Nanobody edits against the FKBP-type domain of the 46 kDa FK506-binding nuclear protein

The binder covers a patch of aromatic and aliphatic side chains, a neighbouring strand and the surrounding loops on the PPIase FKBP-type domain of the 46 kDa FK506-binding nuclear protein from Spodoptera frugiperda. It is a nanobody (VHH) that meets this surface mainly through CDR2 and CDR3.

Target sequence: GKVVMVYYEGRLKQNNKMFDNCVKGPGFKFRLGSKEVISGWDVGIAGMKVGGKRKIVCPPAMAYGAKGSPPVIPPNSTLVFEVDLKNVK

Starting binder: EVQLVESGGGVVQPGGSLRLSCAASGFTFSDHAMYWYRQAAGIERELIARINRDGLTYYVDSVKGRFTISRDNSENTMYLQMNSLRAEDTGLYYCAASLRGYPSIDYQLYWGQGTLVTVSS

Predicted starting complex, target first:
């Protein structure tokens, strides 16, 4: 239930192409465990400490599933995130 | 309220260039991804380019190498430089904004009114 701020880089596992990042400023803000983000993030970021870094591999079932988010994220995509926890409030 | 206002559309010959602008207000522009969509007659709107808050860009294959998306956070403005225009680029071009980035579940877009681009002889 805590609000976290992270830096991240997201890549498609199939081709290692970066589809998104946030590595400047105060970071990407969300409430952990509240389904504001894909379930791979709520599960994968749980228990991190400030200053911690984690590689999170999100299979389609824990990301965008069969629909994907075309055209940026194809159907049935496994996503690989490098996450750096910057702040917890 | 969120407002997105496109400009720069017009009539241009094949091979020509146009630069579209999208002036944004009602949100913190620098925190959000911005998009250009286009809509040809009889076709659903399609994403053509995206620029995230950190400047990472994405283009669909049909415009790659010809179109360049950019942003100026100090002016709250996104741009689309369109070069080597073709007849199939004709359509209504929409600016859109996402108030969340990936990996957000709620990926709602806010839309402008559109600016018309016509590529003809």
């Amino acid at each position: 239930g805590k609000v976290v701020m992270v830096y991240y880089e997201g890549r498609l596992k199939q081709n290692n192409k970066m589809f998104d990042n946030c590595v400047k400023g105060p970071g990407f803000k969300f409430r952990l465990g509240s389904k504001e983000v894909i379930s791979g993030w709520d599960v994968g970021i749980a228990g991190m400490k400030v200053g911690g870094k984690r590689k999170i591999v999100c299979p389609p079932a824990m990301a965008y599933g069969a629909k994907g988010s075309p055209p940026v994220i194809p159907p049935n995509s496994t996503l690989v995130f490098e996450v750096d926890l910057k702040n917890v409030k | 309220e969120v407002q997105l206002v496109e400009s720069g559309g017009g009539v241009v010959q094949p091979g020509g260039s146009l630069r579209l602008s999208c002036a944004a207000s009602g949100f913190t522009f620098s925190d959000h991804a911005m998009y250009w969509y286009r809509q040809a007659a009889g076709i659903e709107r399609e994403l053509i380019a995206r620029i995230n808050r950190d400047g990472l860009t994405y283009y669909v294959d049909s415009v790659k190498g010809r179109f360049t998306i950019s942003r100026d956070n100090s002016e709250n403005t996104m741009y689309l430089q369109m070069n080597s225009l073709r007849a199939e680029d004709t359509g209504l071009y929409y600016c859109a904004a996402s108030l969340r980035g990936y990996p957000s579940i709620d990926y709602q877009l806010y839309w402008g009114q559109g600016t018309l681009v016509t590529v003809s002889s």

All structures and effects described here are computed, and none has experimental confirmation. Numbering runs sequentially along each chain and follows no antibody scheme. Each mutant is made from, and compared with, the incumbent, meaning the best design so far.

1. Introduced into the binder, P103V gives a lower predicted affinity. In the starting design, this CDR3 proline rests against target F28, V37, I38 and W41, while its backbone hydrogen-bonds to I38 and Y64. The valine mutant cannot be placed on the target with confidence, so its contacts are unknown. Valine is also hydrophobic, which suggests that the shape of the proline ring, or its restraint of the backbone, matters here. The starting design remains the incumbent.

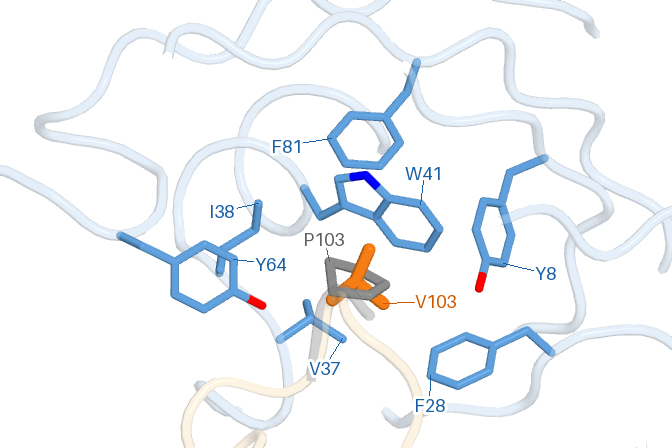
P103V is shown with target F28, V37, I38, W41 and Y64, with the old side chain gray, the new one orange and the target residues blue. These views use one predicted model apiece and draw its polar contacts as dashes; the text counts only contacts that most of the models share.

2. With D54E, the binder is predicted to hold the target far more tightly. The CDR2 aspartate already touches target C22 and K24 and hydrogen-bonds to the backbone of V23 and K24. Glutamate keeps all of this, adds contact with N21 and V23, and forms a salt bridge with K24. Its extra methylene probably lets the acid reach this loop more comfortably. Although binder Y102 loses contact with target S69, the mutant becomes the incumbent.

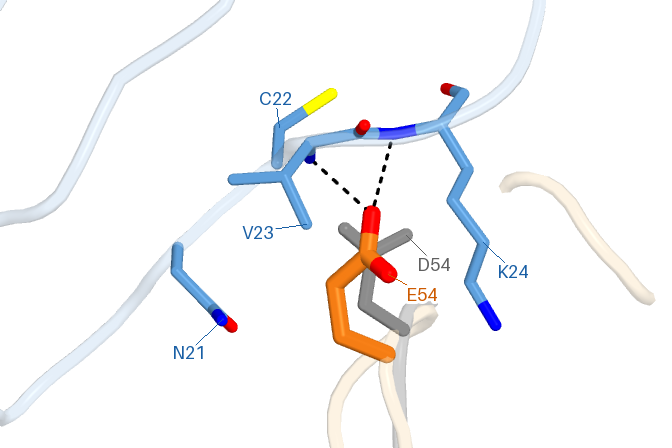
D54E is shown with target N21, C22, V23 and K24.

3. With R53S, affinity for the target is expected to decrease sharply. The CDR2 arginine lies against target C22, whereas serine makes no lasting contact with the target. Serine is probably too short to span the gap, and R53 stays.

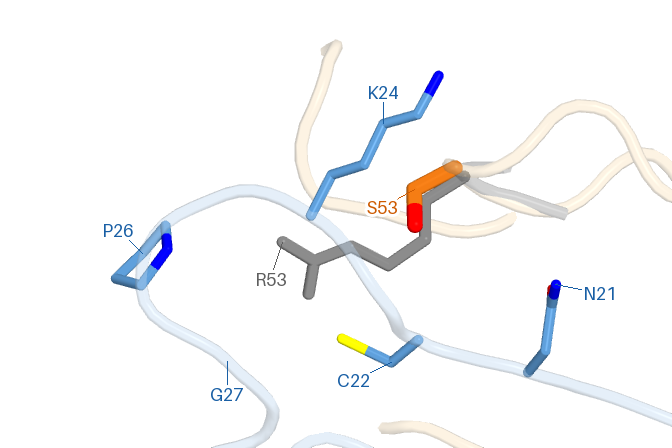
R53S is shown near target C22, K24, P26 and G27.

4. The E54A mutant's modelled binding falls far short of the incumbent's. Alanine only grazes target N21, giving up the fit along N21 to K24, the hydrogen bonds to the backbone and the salt bridge. Binder L56 also loses target F19, and binder I105 loses target K35. The glutamate appears to anchor this edge of the interface, and it is kept.

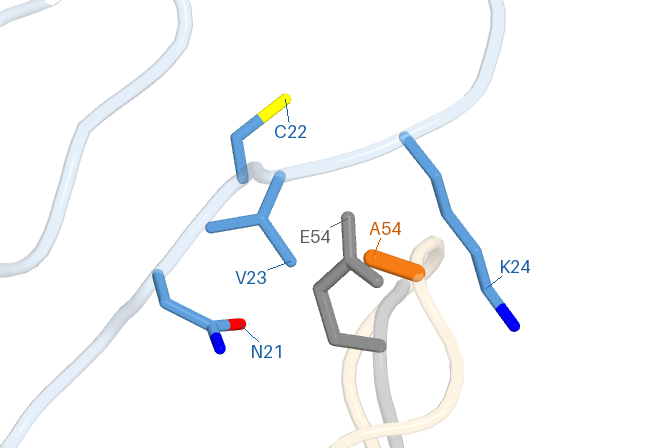
E54A is shown beside target N21 through K24.

5. The R53K mutant's predicted affinity sinks below the incumbent's. Lysine keeps both the positive charge and the contact with target C22, so the local contacts do not explain the loss. Elsewhere, several contacts rearrange: binder Y102 shifts a backbone hydrogen bond from target Y64 to Y8, for example, and binder P103 loses target Y8. The drop is smaller than with serine, suggesting that a long cationic chain replaces arginine only in part. R53 is retained.

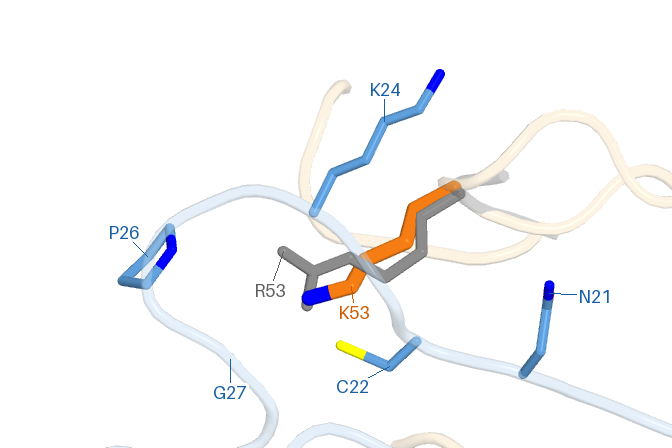
R53K is shown with target N21, C22, K24 and G27.

6. Introduced into CDR3, Y102M compromises the computed affinity. Methionine touches the same target residues as tyrosine, namely F19, D20, V72 and I73, and the backbone still hydrogen-bonds to D20 and Y64. Binder R50 even gains a hydrogen bond to the backbone of target F19. No lost contact accounts for the result, though a rigid ring may fill this space better than a flexible chain. Y102 stays.

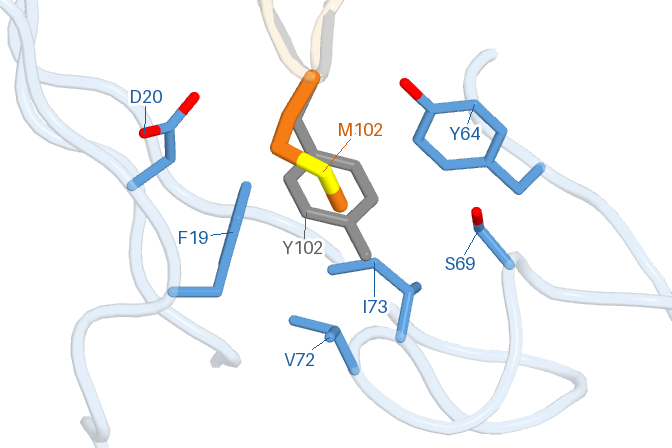
Y102M is shown among target F19, D20, Y64, V72 and I73.

7. Carrying S104L, the binder is predicted to bind more loosely. This CDR3 position hydrogen-bonds to target Y64 through its backbone with either side chain, and leucine adds contact with target F28. Its neighbours shift, however: binder Y102 moves a backbone hydrogen bond from target Y64 to Y8, and binder P103 trades contact with target Y8 for I38. The added bulk may disturb how the loop sits, and the edit is dropped.

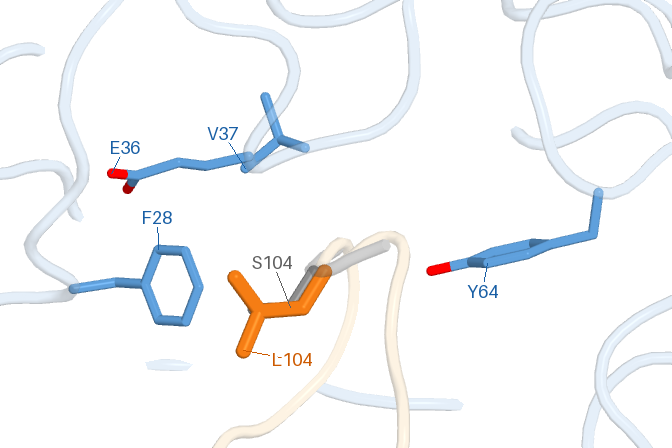
S104L is shown with target F28, E36, V37 and Y64.

8. With Y58F, affinity for the target is expected to increase greatly. Either ring at this CDR2 position lies against target P71 and V72. Once the hydroxyl is gone, binder framework residue V60 also reaches P71, while binder R100 loses its salt bridge with target E36. A wholly nonpolar ring plausibly suits this proline and valine surface better, though the contact changes are modest for so large a gain. The incumbent is now D54E/Y58F.

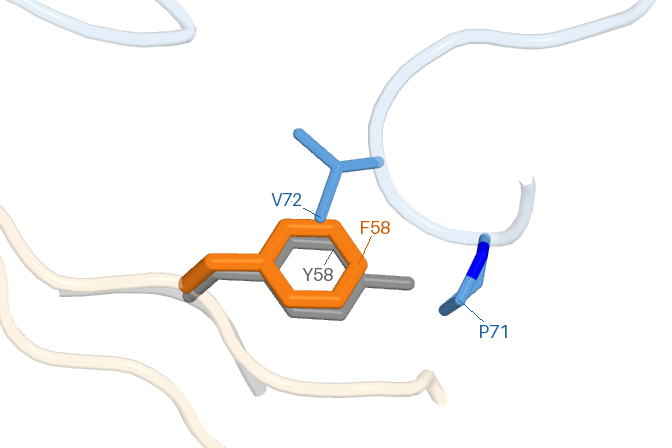
Y58F is shown beside target P71 and V72.

9. The Y107I mutant outperforms the incumbent in predicted binding. Neither tyrosine nor isoleucine at this CDR3 position keeps a stable contact with the target, so the contacts leave the gain unexplained. An indirect effect on the shape of the loop is one possibility. The edit is carried forward, making the incumbent D54E/Y58F/Y107I.

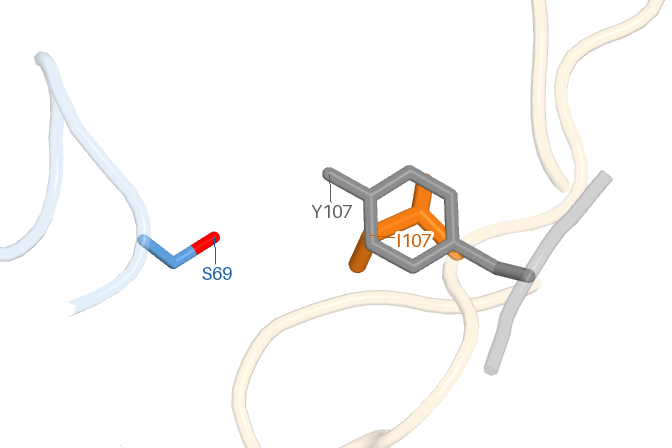
Y107I is shown with target S69.

10. The G101Y mutant's computed affinity falls below the incumbent's. The CDR3 glycine only brushes target Y8, D20 and F28, while tyrosine makes fuller contact with D20 and F28. That added contact brings no net benefit. The ring may crowd the site, or the loop may need the backbone freedom of glycine. G101 is kept.

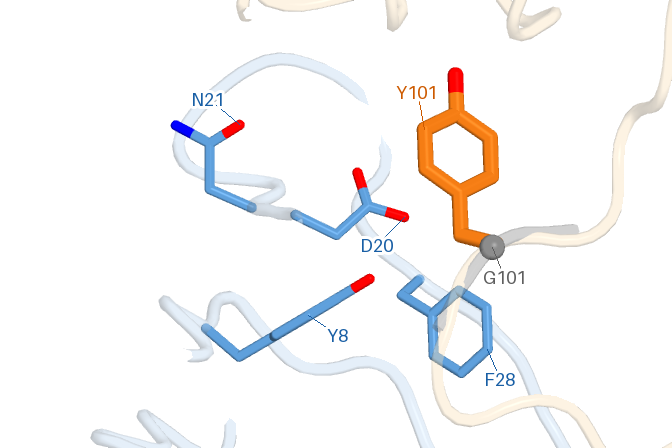
G101Y is shown among target Y8, D20, N21 and F28.

11. Introduced into the incumbent, F58L gives a weaker modelled affinity. Phenylalanine covers target P71 and V72, but leucine reaches only V72. Aromatic faces often stack well on proline rings, so being hydrophobic is probably not enough at this position. F58 stays.

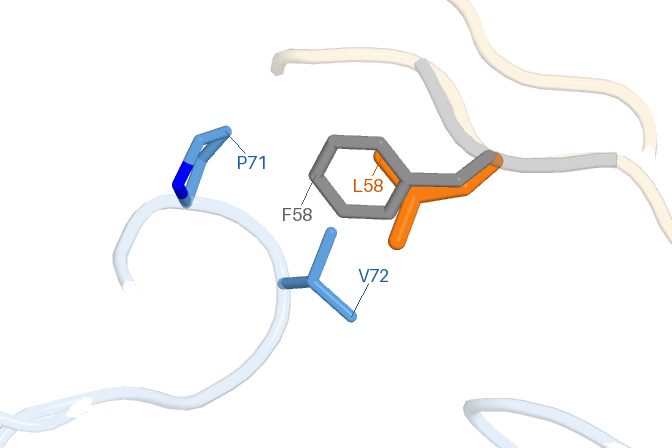
F58L is shown with target P71 and V72.

12. With R50T, the binder is predicted to hold the target far more loosely. The CDR2 arginine forms a salt bridge with target D20, and threonine has no persistent contact with the target. Being short and uncharged, it can replace neither the reach nor the charge, which likely explains the large loss. The incumbent keeps R50.

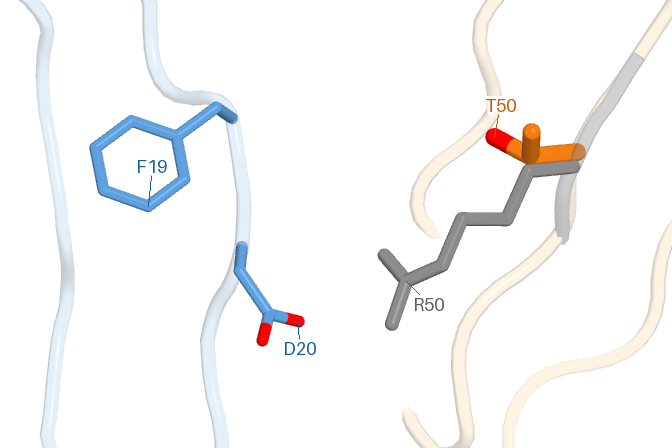
R50T is shown near target F19 and D20.

13. In the case of I105L, affinity is expected to stay about the same. Both isomers lie along target K35, E36, V37 and I38, and both keep a main-chain hydrogen bond to the backbone of E36. This CDR3 position seems indifferent to where an aliphatic side chain of this size branches. With no clear gain, I105 remains.

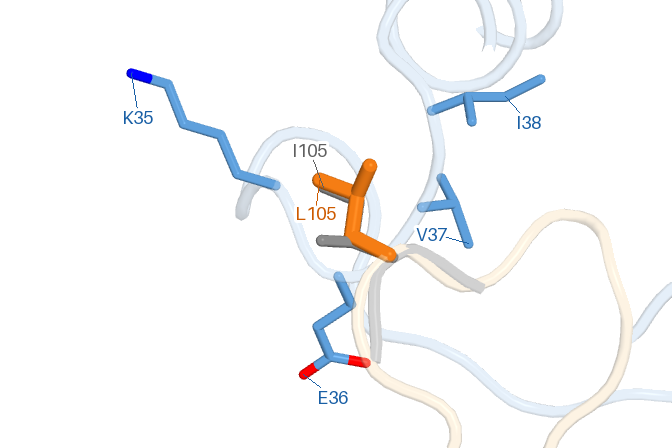
I105L is shown beside target K35, E36, V37 and I38.

14. The N52R mutant's predicted binding lags far behind the incumbent's. The CDR2 asparagine hydrogen-bonds to target D20 and N21, including the backbone of N21. The arginine mutant has no reliable modelled position on the target, so no new contacts can be assigned. Although arginine could in principle pair with D20, it is probably too long for a site where a compact amide fits. N52 is retained.

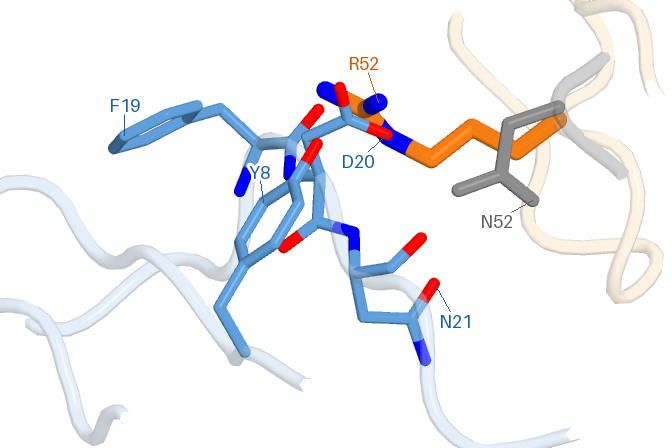
The N52R mutant is laid onto the earlier design's pose, with target Y8, F19, D20 and N21.

15. The Y102S mutant's modelled affinity sinks far below the incumbent's. Here the tyrosine contacts target F19, D20, S69, V72 and I73. Of these, serine keeps only D20, and its backbone hydrogen-bonds to target Y8 in place of D20. Binder R50 also loses its salt bridge with D20, bonding to the backbone of target F19 instead, and binder P103 loses target Y8. Given the milder loss with methionine, hydrophobic bulk seems important, with the aromatic ring supplying it best. Y102 stays.

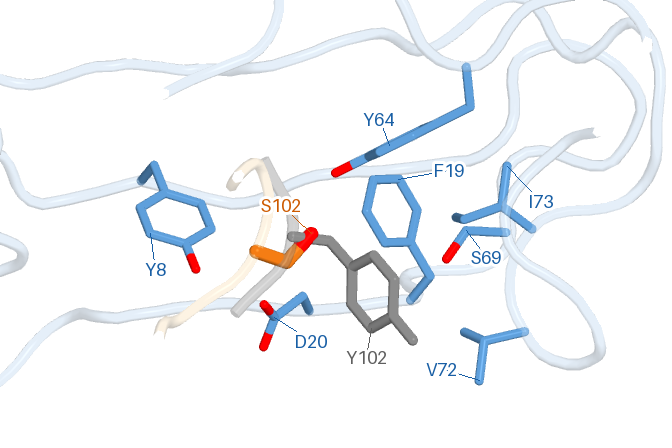
Y102S is shown among target Y8, F19, D20, S69, V72 and I73.

16. Introduced into CDR2, E54V gives a much lower predicted affinity. In this incumbent, the glutamate lies along target N21 to K24 and hydrogen-bonds to the backbone of V23 and K24, though the earlier salt bridge is absent. Valine touches only N21 and K24 and loses those hydrogen bonds, while binder L56 shifts from target F19 to N21. Together with the aspartate and alanine results, this suggests a need for both reach and a hydrogen-bond acceptor. E54 is kept.

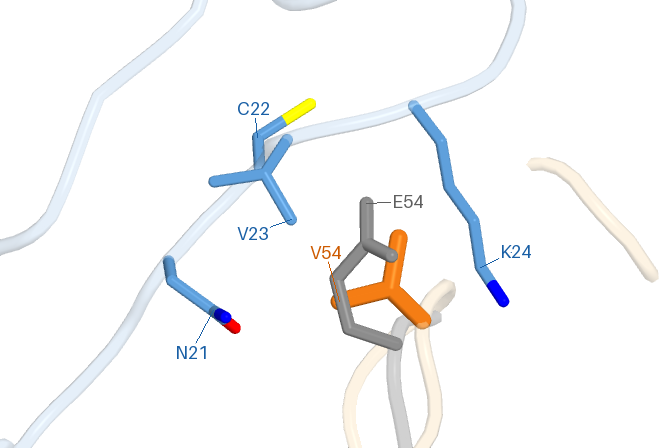
E54V is shown with target N21, C22, V23 and K24.

The best design of the series is D54E/Y58F/Y107I. It is predicted to bind far better than the starting design, and its interface is modelled with confidence.

Final binder: EVQLVESGGGVVQPGGSLRLSCAASGFTFSDHAMYWYRQAAGIERELIARINREGLTFYVDSVKGRFTISRDNSENTMYLQMNSLRAEDTGLYYCAASLRGYPSIDIQLYWGQGTLVTVSS

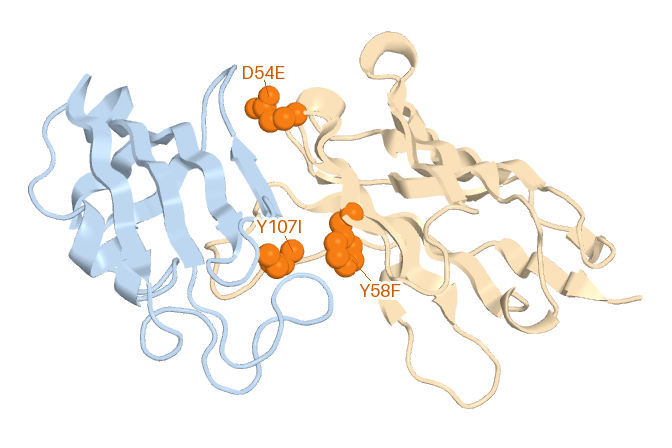
The whole final complex is shown with the target pale blue, the binder pale orange and the side chains changed by D54E/Y58F/Y107I as orange spheres.

Along target D20 to K24, the predictions favor closely fitted polar side chains in the binder's CDR2. These are arginine at 50 to pair with D20, a compact asparagine at 52 to hydrogen-bond to D20 and N21, arginine at 53 against C22, and glutamate at 54 to reach the backbone of V23 and K24. Over target P71 and V72, they favor a nonpolar aromatic ring at binder position 58, with phenylalanine ahead of both tyrosine and leucine.

In the binder's CDR3, the predictions favor tyrosine at 102 against target F19, V72 and I73, and proline at 103 against target Y8, F28 and W41, flanked by the small G101 and S104. Isoleucine and leucine serve about equally at 105, and isoleucine is preferred to tyrosine at 107 for reasons the contacts do not reveal. The largest predicted losses come from putting short, uncharged side chains at binder positions 50, 53, 54 or 102, or arginine at 52. Added bulk at 101 or 104 is also disfavored, even though it touches more of the target.